Interviewer: The target is a TonB C-terminal domain-containing protein from the unclassified bacterial candidate division NC10, and the chain shown may be one domain of it. The binder is a nanobody.

Target sequence: MGRGAGDAGAGTGGASLAGVLRSIRTKIEQARIYPDAARREGIQGTVDLRFRIAADGSVEAMEILRSSGHRILDEASAQTIRRAAPYPRVPGWVRLPLSYRLDR

Starting nanobody: QVQLVESGGGLVQAGGSLRLSCAASGFTFEYRRMYWYRQAPGKEREWVAAIGLFDDKTEYADSVKGRFTISRDNAKNTVYLQMNSLKPEDTAVYYCYVPAYDDYWGQGTQVTVSA

Co-folded model of the target and the binder:
């Protein structure tokens, strides 16, 4: 087996995983769009969701863990996750909230 | 509670076409990547095609590329496999598959392609 064990973290290490997860969350937040209809109606909320990344970087599964209480925000969040693909691979589920708040 | 029901299989001559359907229930269909697999007698189950969430991206095994087309209708909770230019080596039971905690498979539908 490989003798590179001493620098196993250097090539693929913990900064890589933590940084990858941060970059995924940043991609998603940058792709988030507040739906115009929700903004006009004053609809706010937070969607708590998780998703799995397939080998090719696409989204293979997604679950809404806690609805915002508003279908328009839940659907917007799901579409954001799809649009921001492809993602770097990470094992398991990626979980994050998406918050929709009006400036005030 | 998850149910996947395949249909549309049958006997067809080489060069012919079939369209398979998989009706899904018990989960939020549009939030799942959907797959078709097949298994010939005495062989391991093999991947055939996949379609992403909201029908965003399709992928195919090399052996079927250019001949098979996967599609989905989210309003009907149904995934399809259009199979054209069928060959005897396509003979298999075709399965619909959805990833979840306990990965779900349909019962399968038989496709038999005669020379």

Where do the two meet?

Designer: Residues are numbered sequentially along each chain, not by an antibody scheme. Everything here, structures and binding outcomes alike, comes from a structure prediction model, not from an experiment. The modelled site on the target combines a strand stretch (Arg52, Ala54, Glu60 to Ile64), a helix face (Ala78, Gln79, Arg82) and loop residues (Asp56, Ser58, Val59, Trp93). It is part oily, part charged.

On the nanobody, CDR1 does much of the work. Tyr31 lies against target Met62, Ile64 and Ala78, and its backbone hydrogen-bonds to the backbone of Met62. Arg32 pairs with target Glu63, Arg33 with target Asp56, and Tyr35 hydrogen-bonds to target Glu60. In CDR2, Phe54 covers the helix and the binder's Asp56 pairs with target Arg82, while the binder's Glu59 sits near target Asp56, a like charge. CDR3 adds Pro99 and Tyr101 at the edge.

Interviewer: Start with CDR1 and Tyr31→Lys. Is predicted binding preserved, improved or reduced?

Designer: Reduced, so the parent sequence stays as it is. Tyr31 rests on target Met62, Ile64 and Ala78; the model finds no dependable placement for Lys31. A likely reason is that a charged side chain suits this oily patch poorly.

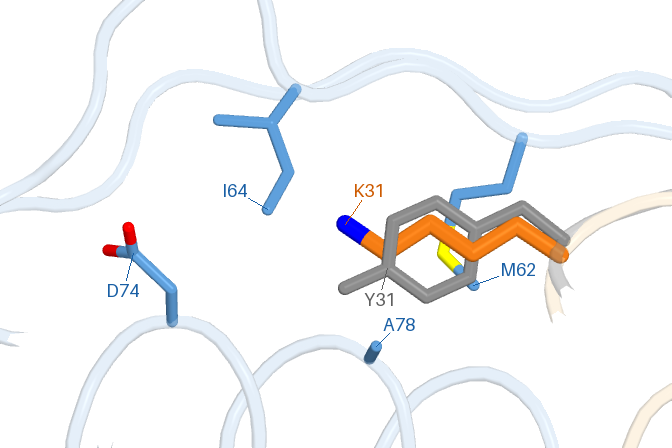
Tyr31→Lys laid onto the earlier design's pose, with the old side chain in gray, the new one in orange, and target Met62, Ile64, Asp74 and Ala78 in blue. These views use one predicted model apiece and draw its polar contacts as dashes; the text goes by what most predictions agree on, which may be fewer bonds.

Interviewer: Next door, Arg32→Asn. What consequence do you predict for target engagement?

Designer: Probably stronger engagement, and this swap joins the parent sequence. That is surprising on the contacts alone. Arg32 has a salt bridge with target Glu63, a hydrogen bond to the backbone of target Met62, and contact with target Ala61. Asn32 only grazes target Glu60 and Ala61. The contacts don't explain the gain; they do suggest that those of Arg32 were worth less than they looked.

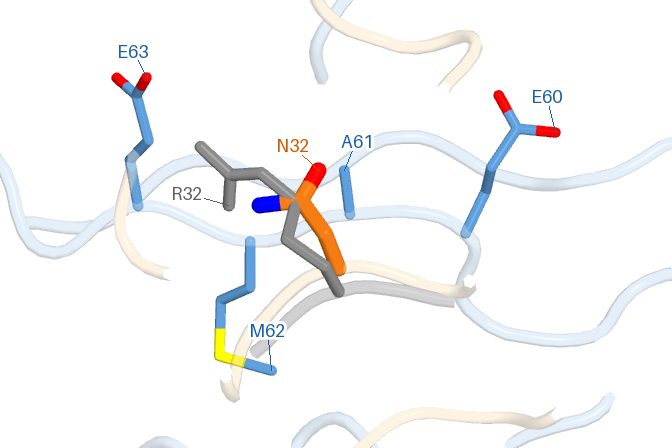
Arg32→Asn, shown with target Glu60, Ala61, Met62 and Glu63.

Interviewer: Now CDR3, with Tyr101→Leu. Is this mutant an improvement or a regression over the parent sequence?

Designer: A regression, according to the model, so Tyr101 stays. In the current parent, Tyr101 has only marginal contact with target Glu63 and Trp93. Leu101 keeps a trace of the first and loses the second. Losing an aromatic, partly polar side chain beside Trp93 may contribute, but such light contacts are thin evidence.

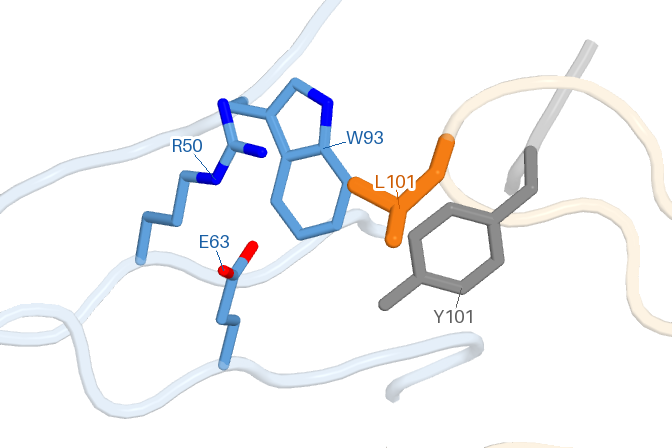
Tyr101→Leu, shown with target Arg50, Glu63 and Trp93.

Interviewer: Back to CDR1 for Arg33→Leu. Does it raise predicted binding?

Designer: It doesn't; it lowers it by a wide margin, and the swap is dropped. Arg33 forms a salt bridge with target Asp56, hydrogen-bonds to target Ser58, and lies against target Glu60, where the two backbones also hydrogen-bond. Leu33 gets no reliable placement. The probable cause is charge: leucine has none to offer Asp56.

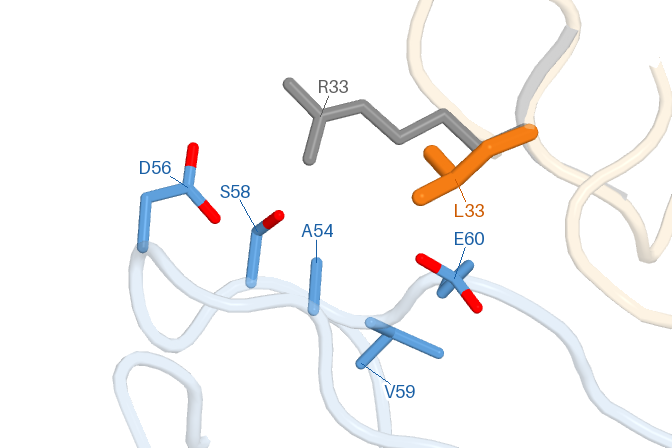
Arg33→Leu laid onto the earlier design's pose, shown with target Ala54, Asp56, Ser58, Val59 and Glu60.

Interviewer: At position 31 again, Tyr31→Glu. I need a binder predicted to be at least as good as the parent sequence. Does this clear the bar?

Designer: No, it falls far short, and Tyr31 remains. The tyrosine's contacts with target Met62, Ile64 and Ala78 have no dependable replacement in the model. Glutamate carries the opposite charge to lysine and also fails here, which fits the idea that charge of either sign is unwelcome against this oily surface.

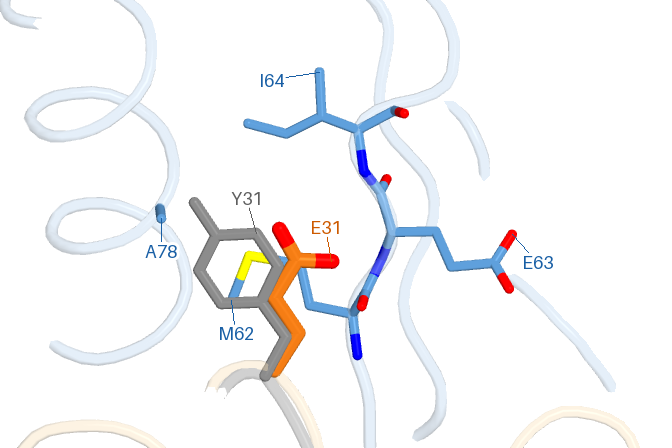
Tyr31→Glu laid onto the earlier design's pose, shown with target Met62, Glu63, Ile64 and Ala78.

Interviewer: Then try an uncharged, aromatic option, Tyr31→Phe. In which direction does it push predicted binding?

Designer: Downward, and strongly; the parent sequence is unchanged. Phenylalanine differs from tyrosine only by lacking the hydroxyl, and it should suit Met62, Ile64 and Ala78 on the target. Yet the model can't place Phe31 with confidence. So oiliness isn't the whole story at this position. The hydroxyl may matter, though no listed contact shows what it does.

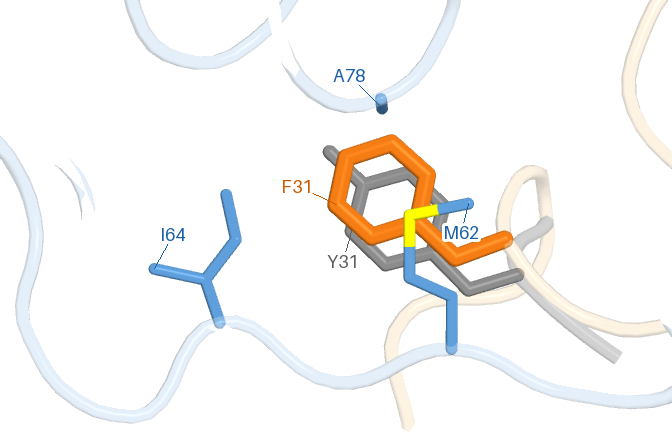
Tyr31→Phe, shown with target Met62, Ile64 and Ala78.

Interviewer: And Tyr31→Asp? Is predicted binding preserved, improved or reduced?

Designer: Reduced, by a large margin, and the swap is not kept. Aspartate is short and negatively charged, and the model offers no trustworthy position for it where Tyr31 met target Met62, Ile64 and Ala78. As with lysine and glutamate, charge against an oily patch is the plausible problem.

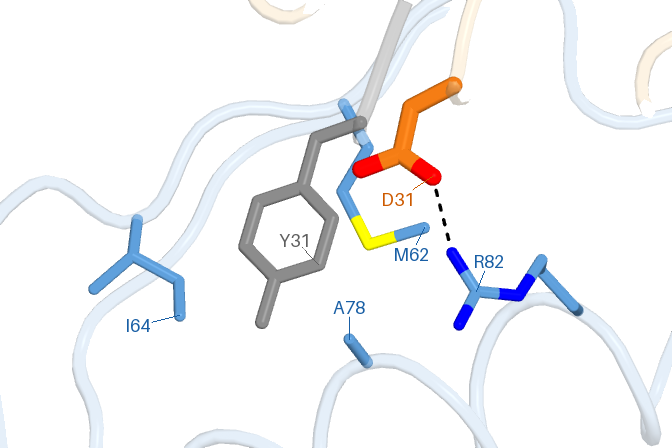
Tyr31→Asp, shown with target Met62, Ile64, Ala78 and Arg82.

Interviewer: Arg33→Ile, then. What consequence do you predict for target engagement?

Designer: Probably much weaker engagement, so Arg33 is retained. Isoleucine, like leucine, is uncharged and can't replace the salt bridge to target Asp56 or the side chain's polar contact with target Ser58. The model has no firm placement for it either. Two aliphatic side chains now give the same answer at this position.

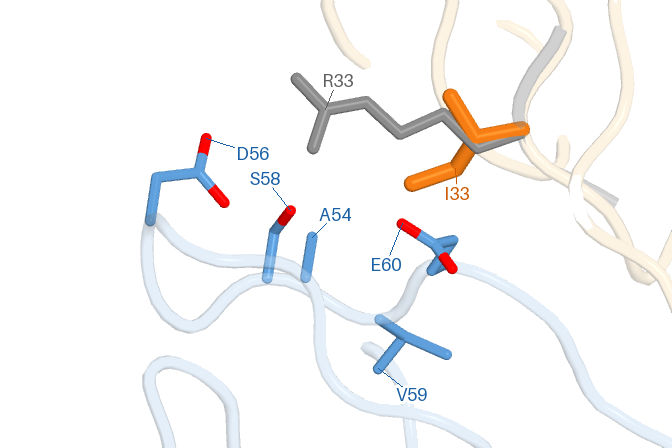
Arg33→Ile laid onto the earlier design's pose, shown with target Ala54, Asp56, Ser58, Val59 and Glu60.

Interviewer: Let's move to CDR2, with Leu53→Ile. Improvement or regression over the parent sequence?

Designer: An improvement, and a large one by prediction; Ile53 is carried forward alongside Asn32. Leu53 touches target Val59, Glu60 and Met62, whereas Ile53 touches Val59 and Arg82. Nearby, Phe54 loses contact with target Ala78, and the binder's Asp56 loses some of its contact with target Arg82. The contact list actually shrinks, so it doesn't account for the gain. The two side chains are the same size and equally oily, which leaves only a difference in shape.

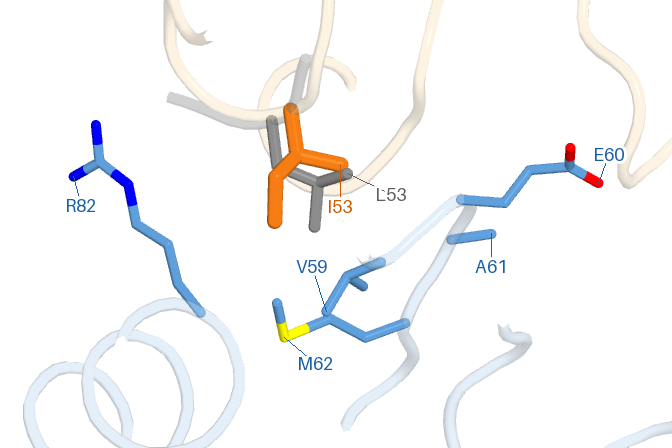
Leu53→Ile, shown with target Val59, Glu60, Ala61, Met62 and Arg82.

Interviewer: Staying in CDR2, take the binder's Asp56→Ser. Does it raise predicted binding?

Designer: It doesn't; it lowers it, and the binder keeps Asp56. That aspartate forms a salt bridge with target Arg82, while Ser56 has only slight contact with it. Elsewhere Phe54 gains target Met62 and Ala78, and Tyr101 gains a hydrogen bond to target Glu63, but the prediction still falls. Loss of the negative charge facing Arg82 is the likely reason.

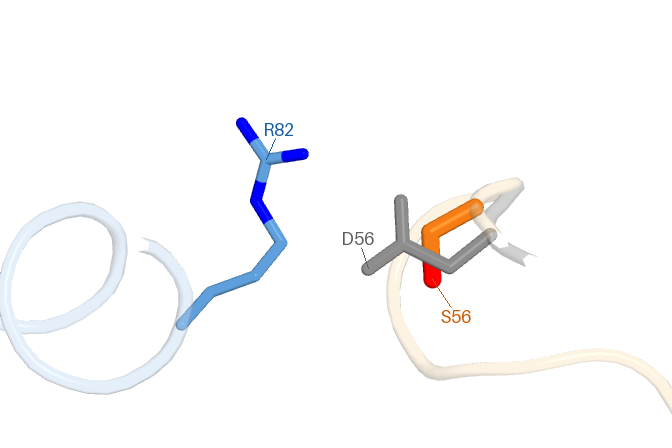
The binder's Asp56→Ser, shown with target Arg82.

Interviewer: Here is a double mutant: Tyr31→Phe in CDR1 with Pro99→Leu in CDR3. Is it predicted to be at least as good as the parent sequence?

Designer: No, it falls far short, and neither swap is kept. Phe31 holds every contact Tyr31 had: target Met62, Ile64, Ala78 and the backbone hydrogen bond. Leu99 keeps target Glu60 and adds Arg52, and Tyr35 also gains contact with Glu60. The one listed loss is Ala100 against target Trp93. That seems too little to explain so large a drop, and the pair alone can't say which swap is responsible.

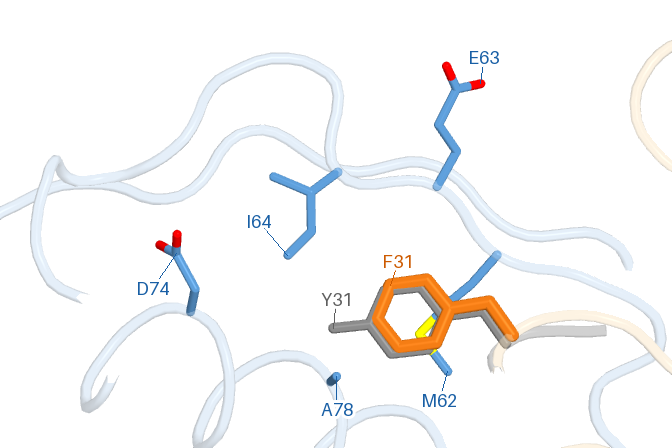
Tyr31→Phe in the double mutant, shown with target Met62, Glu63, Ile64, Asp74 and Ala78.

Interviewer: Then isolate one half: Tyr31→Phe alone, now on the parent sequence carrying Asn32 and Ile53. Which way does predicted binding go?

Designer: Downward, though less steeply than for the double mutant. Tyr31 stays. Phe31 again keeps the tyrosine's listed contacts, and the only loss is Phe54 against target Gln79. The missing hydroxyl is the one chemical difference, so it may matter in a way the contacts don't show. Pro99→Leu may account for the rest of the double mutant's drop, but it isn't tested alone.

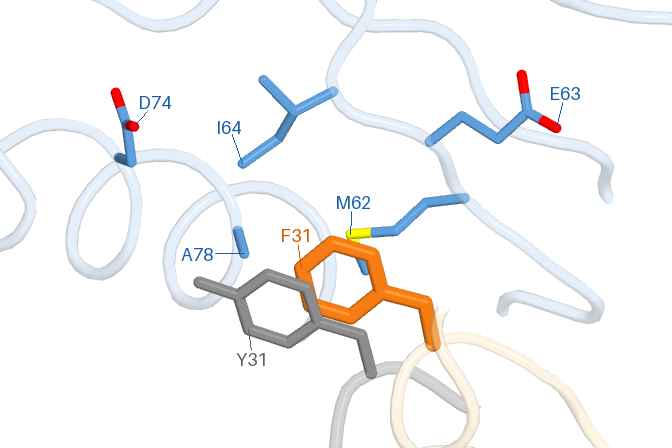
Tyr31→Phe as a single swap, shown with target Met62, Glu63, Ile64, Asp74 and Ala78.

Interviewer: Phe54→Tyr in CDR2 adds a hydroxyl instead. Is predicted binding preserved, improved or reduced?

Designer: Preserved, more or less. With no clear gain, the parent sequence keeps Phe54. Phe54 lies over target Gln79 and Arg82. Tyr54 does the same, reaches Met62, and picks up hydrogen bonds to target Glu75 and Gln79. Those extra contacts bring no predicted benefit. Keeping an aromatic ring over the helix may be what holds binding level.

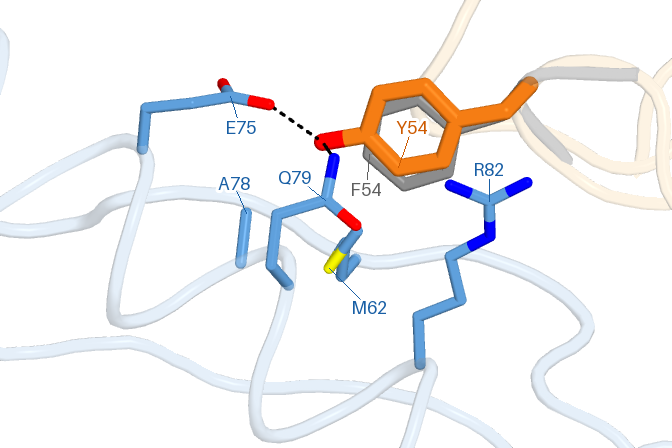
Phe54→Tyr, shown with target Met62, Glu75, Ala78, Gln79 and Arg82.

Interviewer: What about proline in place of the binder's Asp56, so Asp56→Pro? What do you predict for target engagement?

Designer: Probably much weaker engagement, and the swap is discarded. Proline, like serine, has no charge with which to pair with target Arg82, and here the model can't settle on a placement at all. Proline is also rigid, which may add to the trouble in a loop.

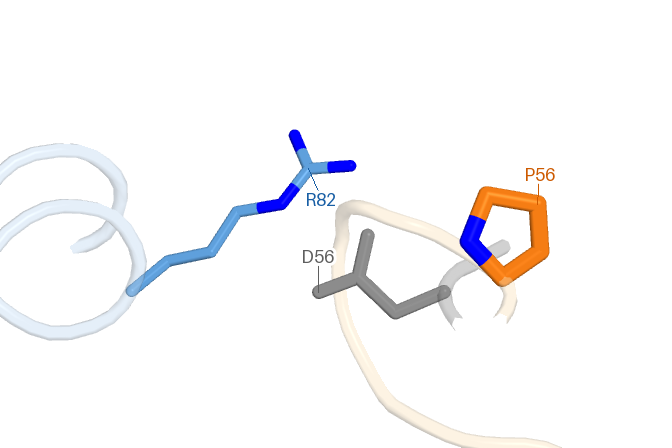
The binder's Asp56→Pro laid onto the earlier design's pose, shown with target Arg82.

Interviewer: Another pair: Glu59→Gln at the end of CDR2 and Tyr97→Arg in CDR3. Improvement or regression over the parent sequence?

Designer: An improvement, by prediction, and both swaps are carried forward. Glu59 sits close to target Asp56, negative beside negative. Gln59 is neutral and hydrogen-bonds to that same aspartate. Removing the repulsion is a plausible reason for the gain. Position 97 has no steady target contact before or after. Asn32 now rests on target Ala61, and Tyr35 on target Glu60. Since the swaps come together, the credit can't be divided with certainty.

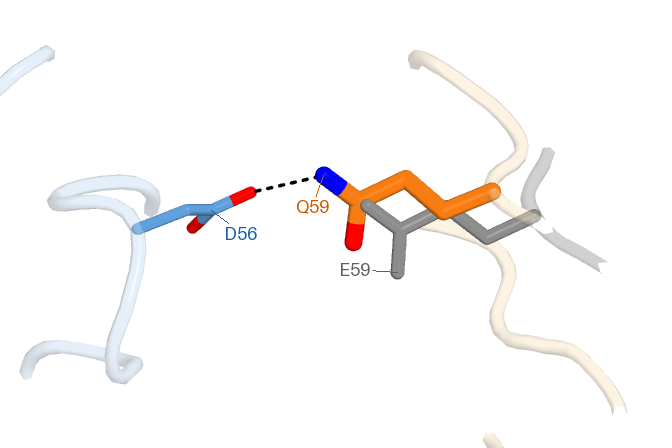
Glu59→Gln, shown with target Asp56.

Interviewer: With those two in the parent sequence, Phe54→Ile. Does it raise predicted binding?

Designer: It doesn't; it lowers it, so Phe54 stays. Ile54 still covers target Gln79 and Arg82 and even adds Ala78, while Ala100 loses target Trp93. Contact with the helix therefore isn't what goes missing. Isoleucine is oily but not aromatic, and since tyrosine holds level here, the ring itself may be what counts.

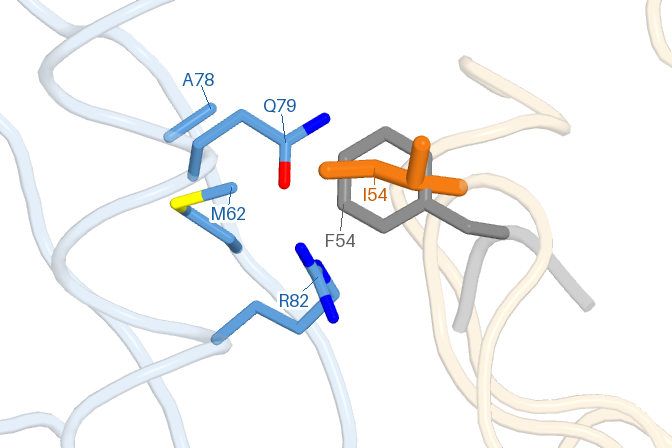
Phe54→Ile, shown with target Met62, Ala78, Gln79 and Arg82.

Interviewer: A larger ring, then, with a second change: Phe54→Trp together with Ala100→Lys in CDR3. Does this pair at least match the parent sequence by prediction?

Designer: No, it falls far short, and both swaps are rejected. Phe54 covers target Gln79 and Arg82, and Ala100 touches target Trp93; neither replacement gets a reliable placement. Tryptophan may be too bulky, or lysine's charge and length may not suit the space by Trp93. Nothing separates the two.

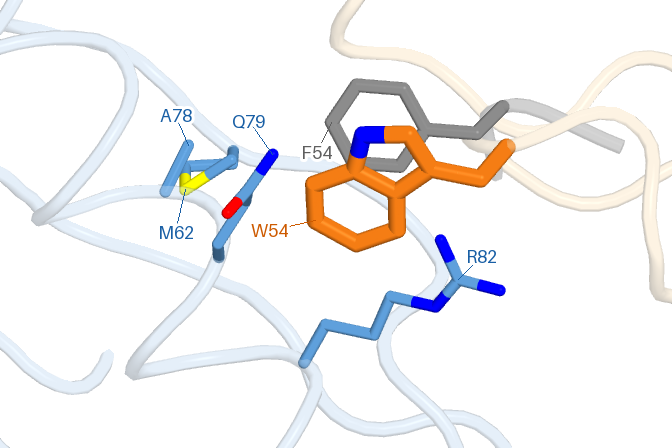
Phe54→Trp in the double mutant, shown with target Met62, Ala78, Gln79 and Arg82.

Interviewer: Tyr35→Arg in CDR1 would put a positive charge near target Glu60. Which way does predicted binding go?

Designer: Downward, and Tyr35 is kept. Tyr35 both hydrogen-bonds to target Glu60 and rests against it. Arg35 hardly meets it, despite the opposite charge, and Ala100 loses target Trp93 as well. Attraction on paper apparently doesn't replace the tyrosine's mix of ring and polar group.

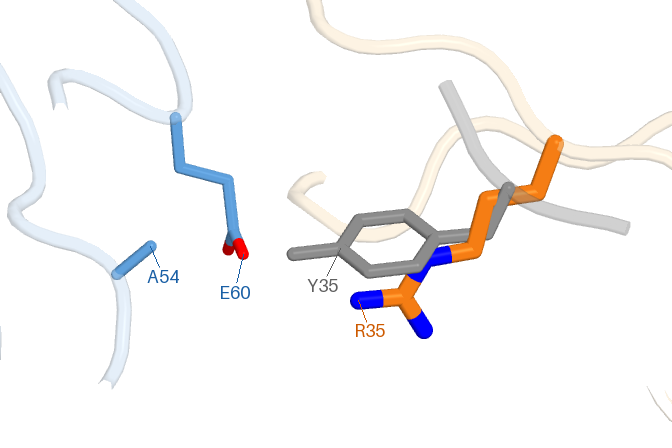
Tyr35→Arg, shown with target Ala54 and Glu60.

Interviewer: Finally, Tyr35→Ser with Asp55→Glu in CDR2. Is predicted binding preserved, improved or reduced?

Designer: Reduced, by a large margin, so the parent sequence stands. Ser35 loses target Glu60 altogether. Glu55 loses the salt bridge that Asp55 makes with target Arg82, even though its charge is the same, so side-chain length may matter there. Arg33 also loses its salt bridge with target Asp56, and Ala100 its contact with Trp93; Phe54 gains only Ala78. Serine is small and has no ring, but the two swaps can't be judged separately.

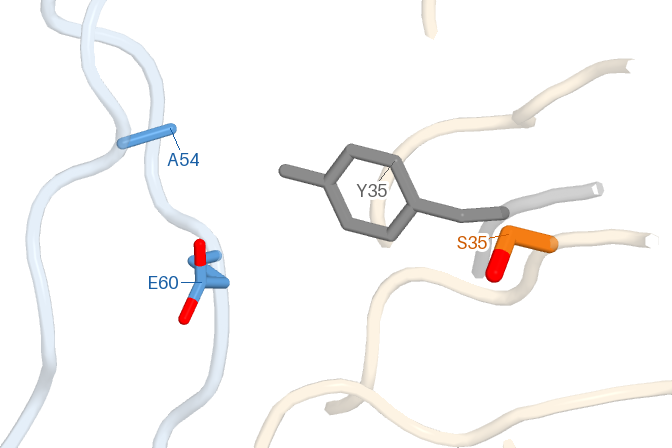
Tyr35→Ser in the double mutant, shown with target Ala54 and Glu60.

Interviewer: So which design comes out on top?

Designer: The parent sequence as it now stands, with Arg32→Asn, Leu53→Ile, Glu59→Gln and Tyr97→Arg. It is predicted to bind far better than the starting nanobody, and the model is confident in its interface. Whether it really binds is unknown.

Final nanobody: QVQLVESGGGLVQAGGSLRLSCAASGFTFEYNRMYWYRQAPGKEREWVAAIGIFDDKTQYADSVKGRFTISRDNAKNTVYLQMNSLKPEDTAVYYCRVPAYDDYWGQGTQVTVSA

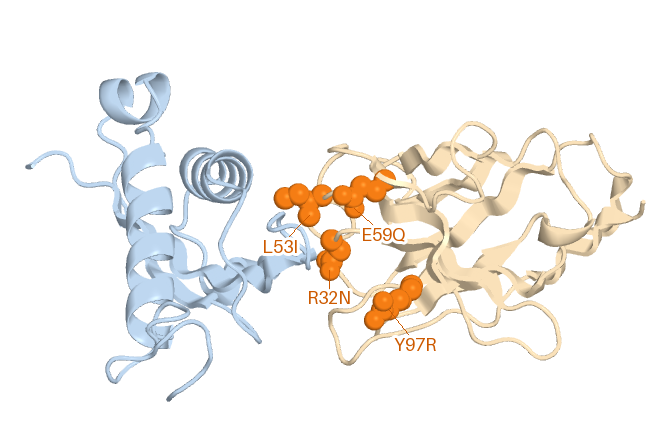
The whole final complex, with the target in pale blue, the nanobody in pale orange, and the side chains that differ from the start as orange spheres.

Interviewer: What does this target want from a binder?

Designer: The predictions favor a few firm anchors. Position 31 wants tyrosine against target Met62, Ile64 and Ala78: lysine, glutamate and aspartate all lose ground, and so does phenylalanine, so avoid charge there and don't assume any aromatic will do. Position 33 wants arginine for target Asp56 and Ser58, not an aliphatic side chain. The binder's position 56 wants a negative charge for target Arg82, since serine and proline both do worse.

Position 35 favors tyrosine at target Glu60. Arginine is worse there, and serine was tried only alongside another swap. Position 54 favors phenylalanine or tyrosine over the helix. Isoleucine is worse, and tryptophan remains unresolved because it came with Ala100→Lys.

Some lessons are looser. Asparagine at 32 and isoleucine at 53 are favored, for reasons the contacts don't reveal. Tyrosine at 101 beats leucine. Glutamine at 59 makes sense beside target Asp56, where a negative side chain should repel, but its gain came with Tyr97→Arg. Keeping Asp55, Pro99 and Ala100 is the cautious choice, as each was changed only in a losing pair.

The broader lesson is to match charge where the target is charged, keep charge off its oily patch, and not simply count contacts. Two of the predicted gains came as listed contacts fell away, and extra hydrogen bonds at position 54 brought none.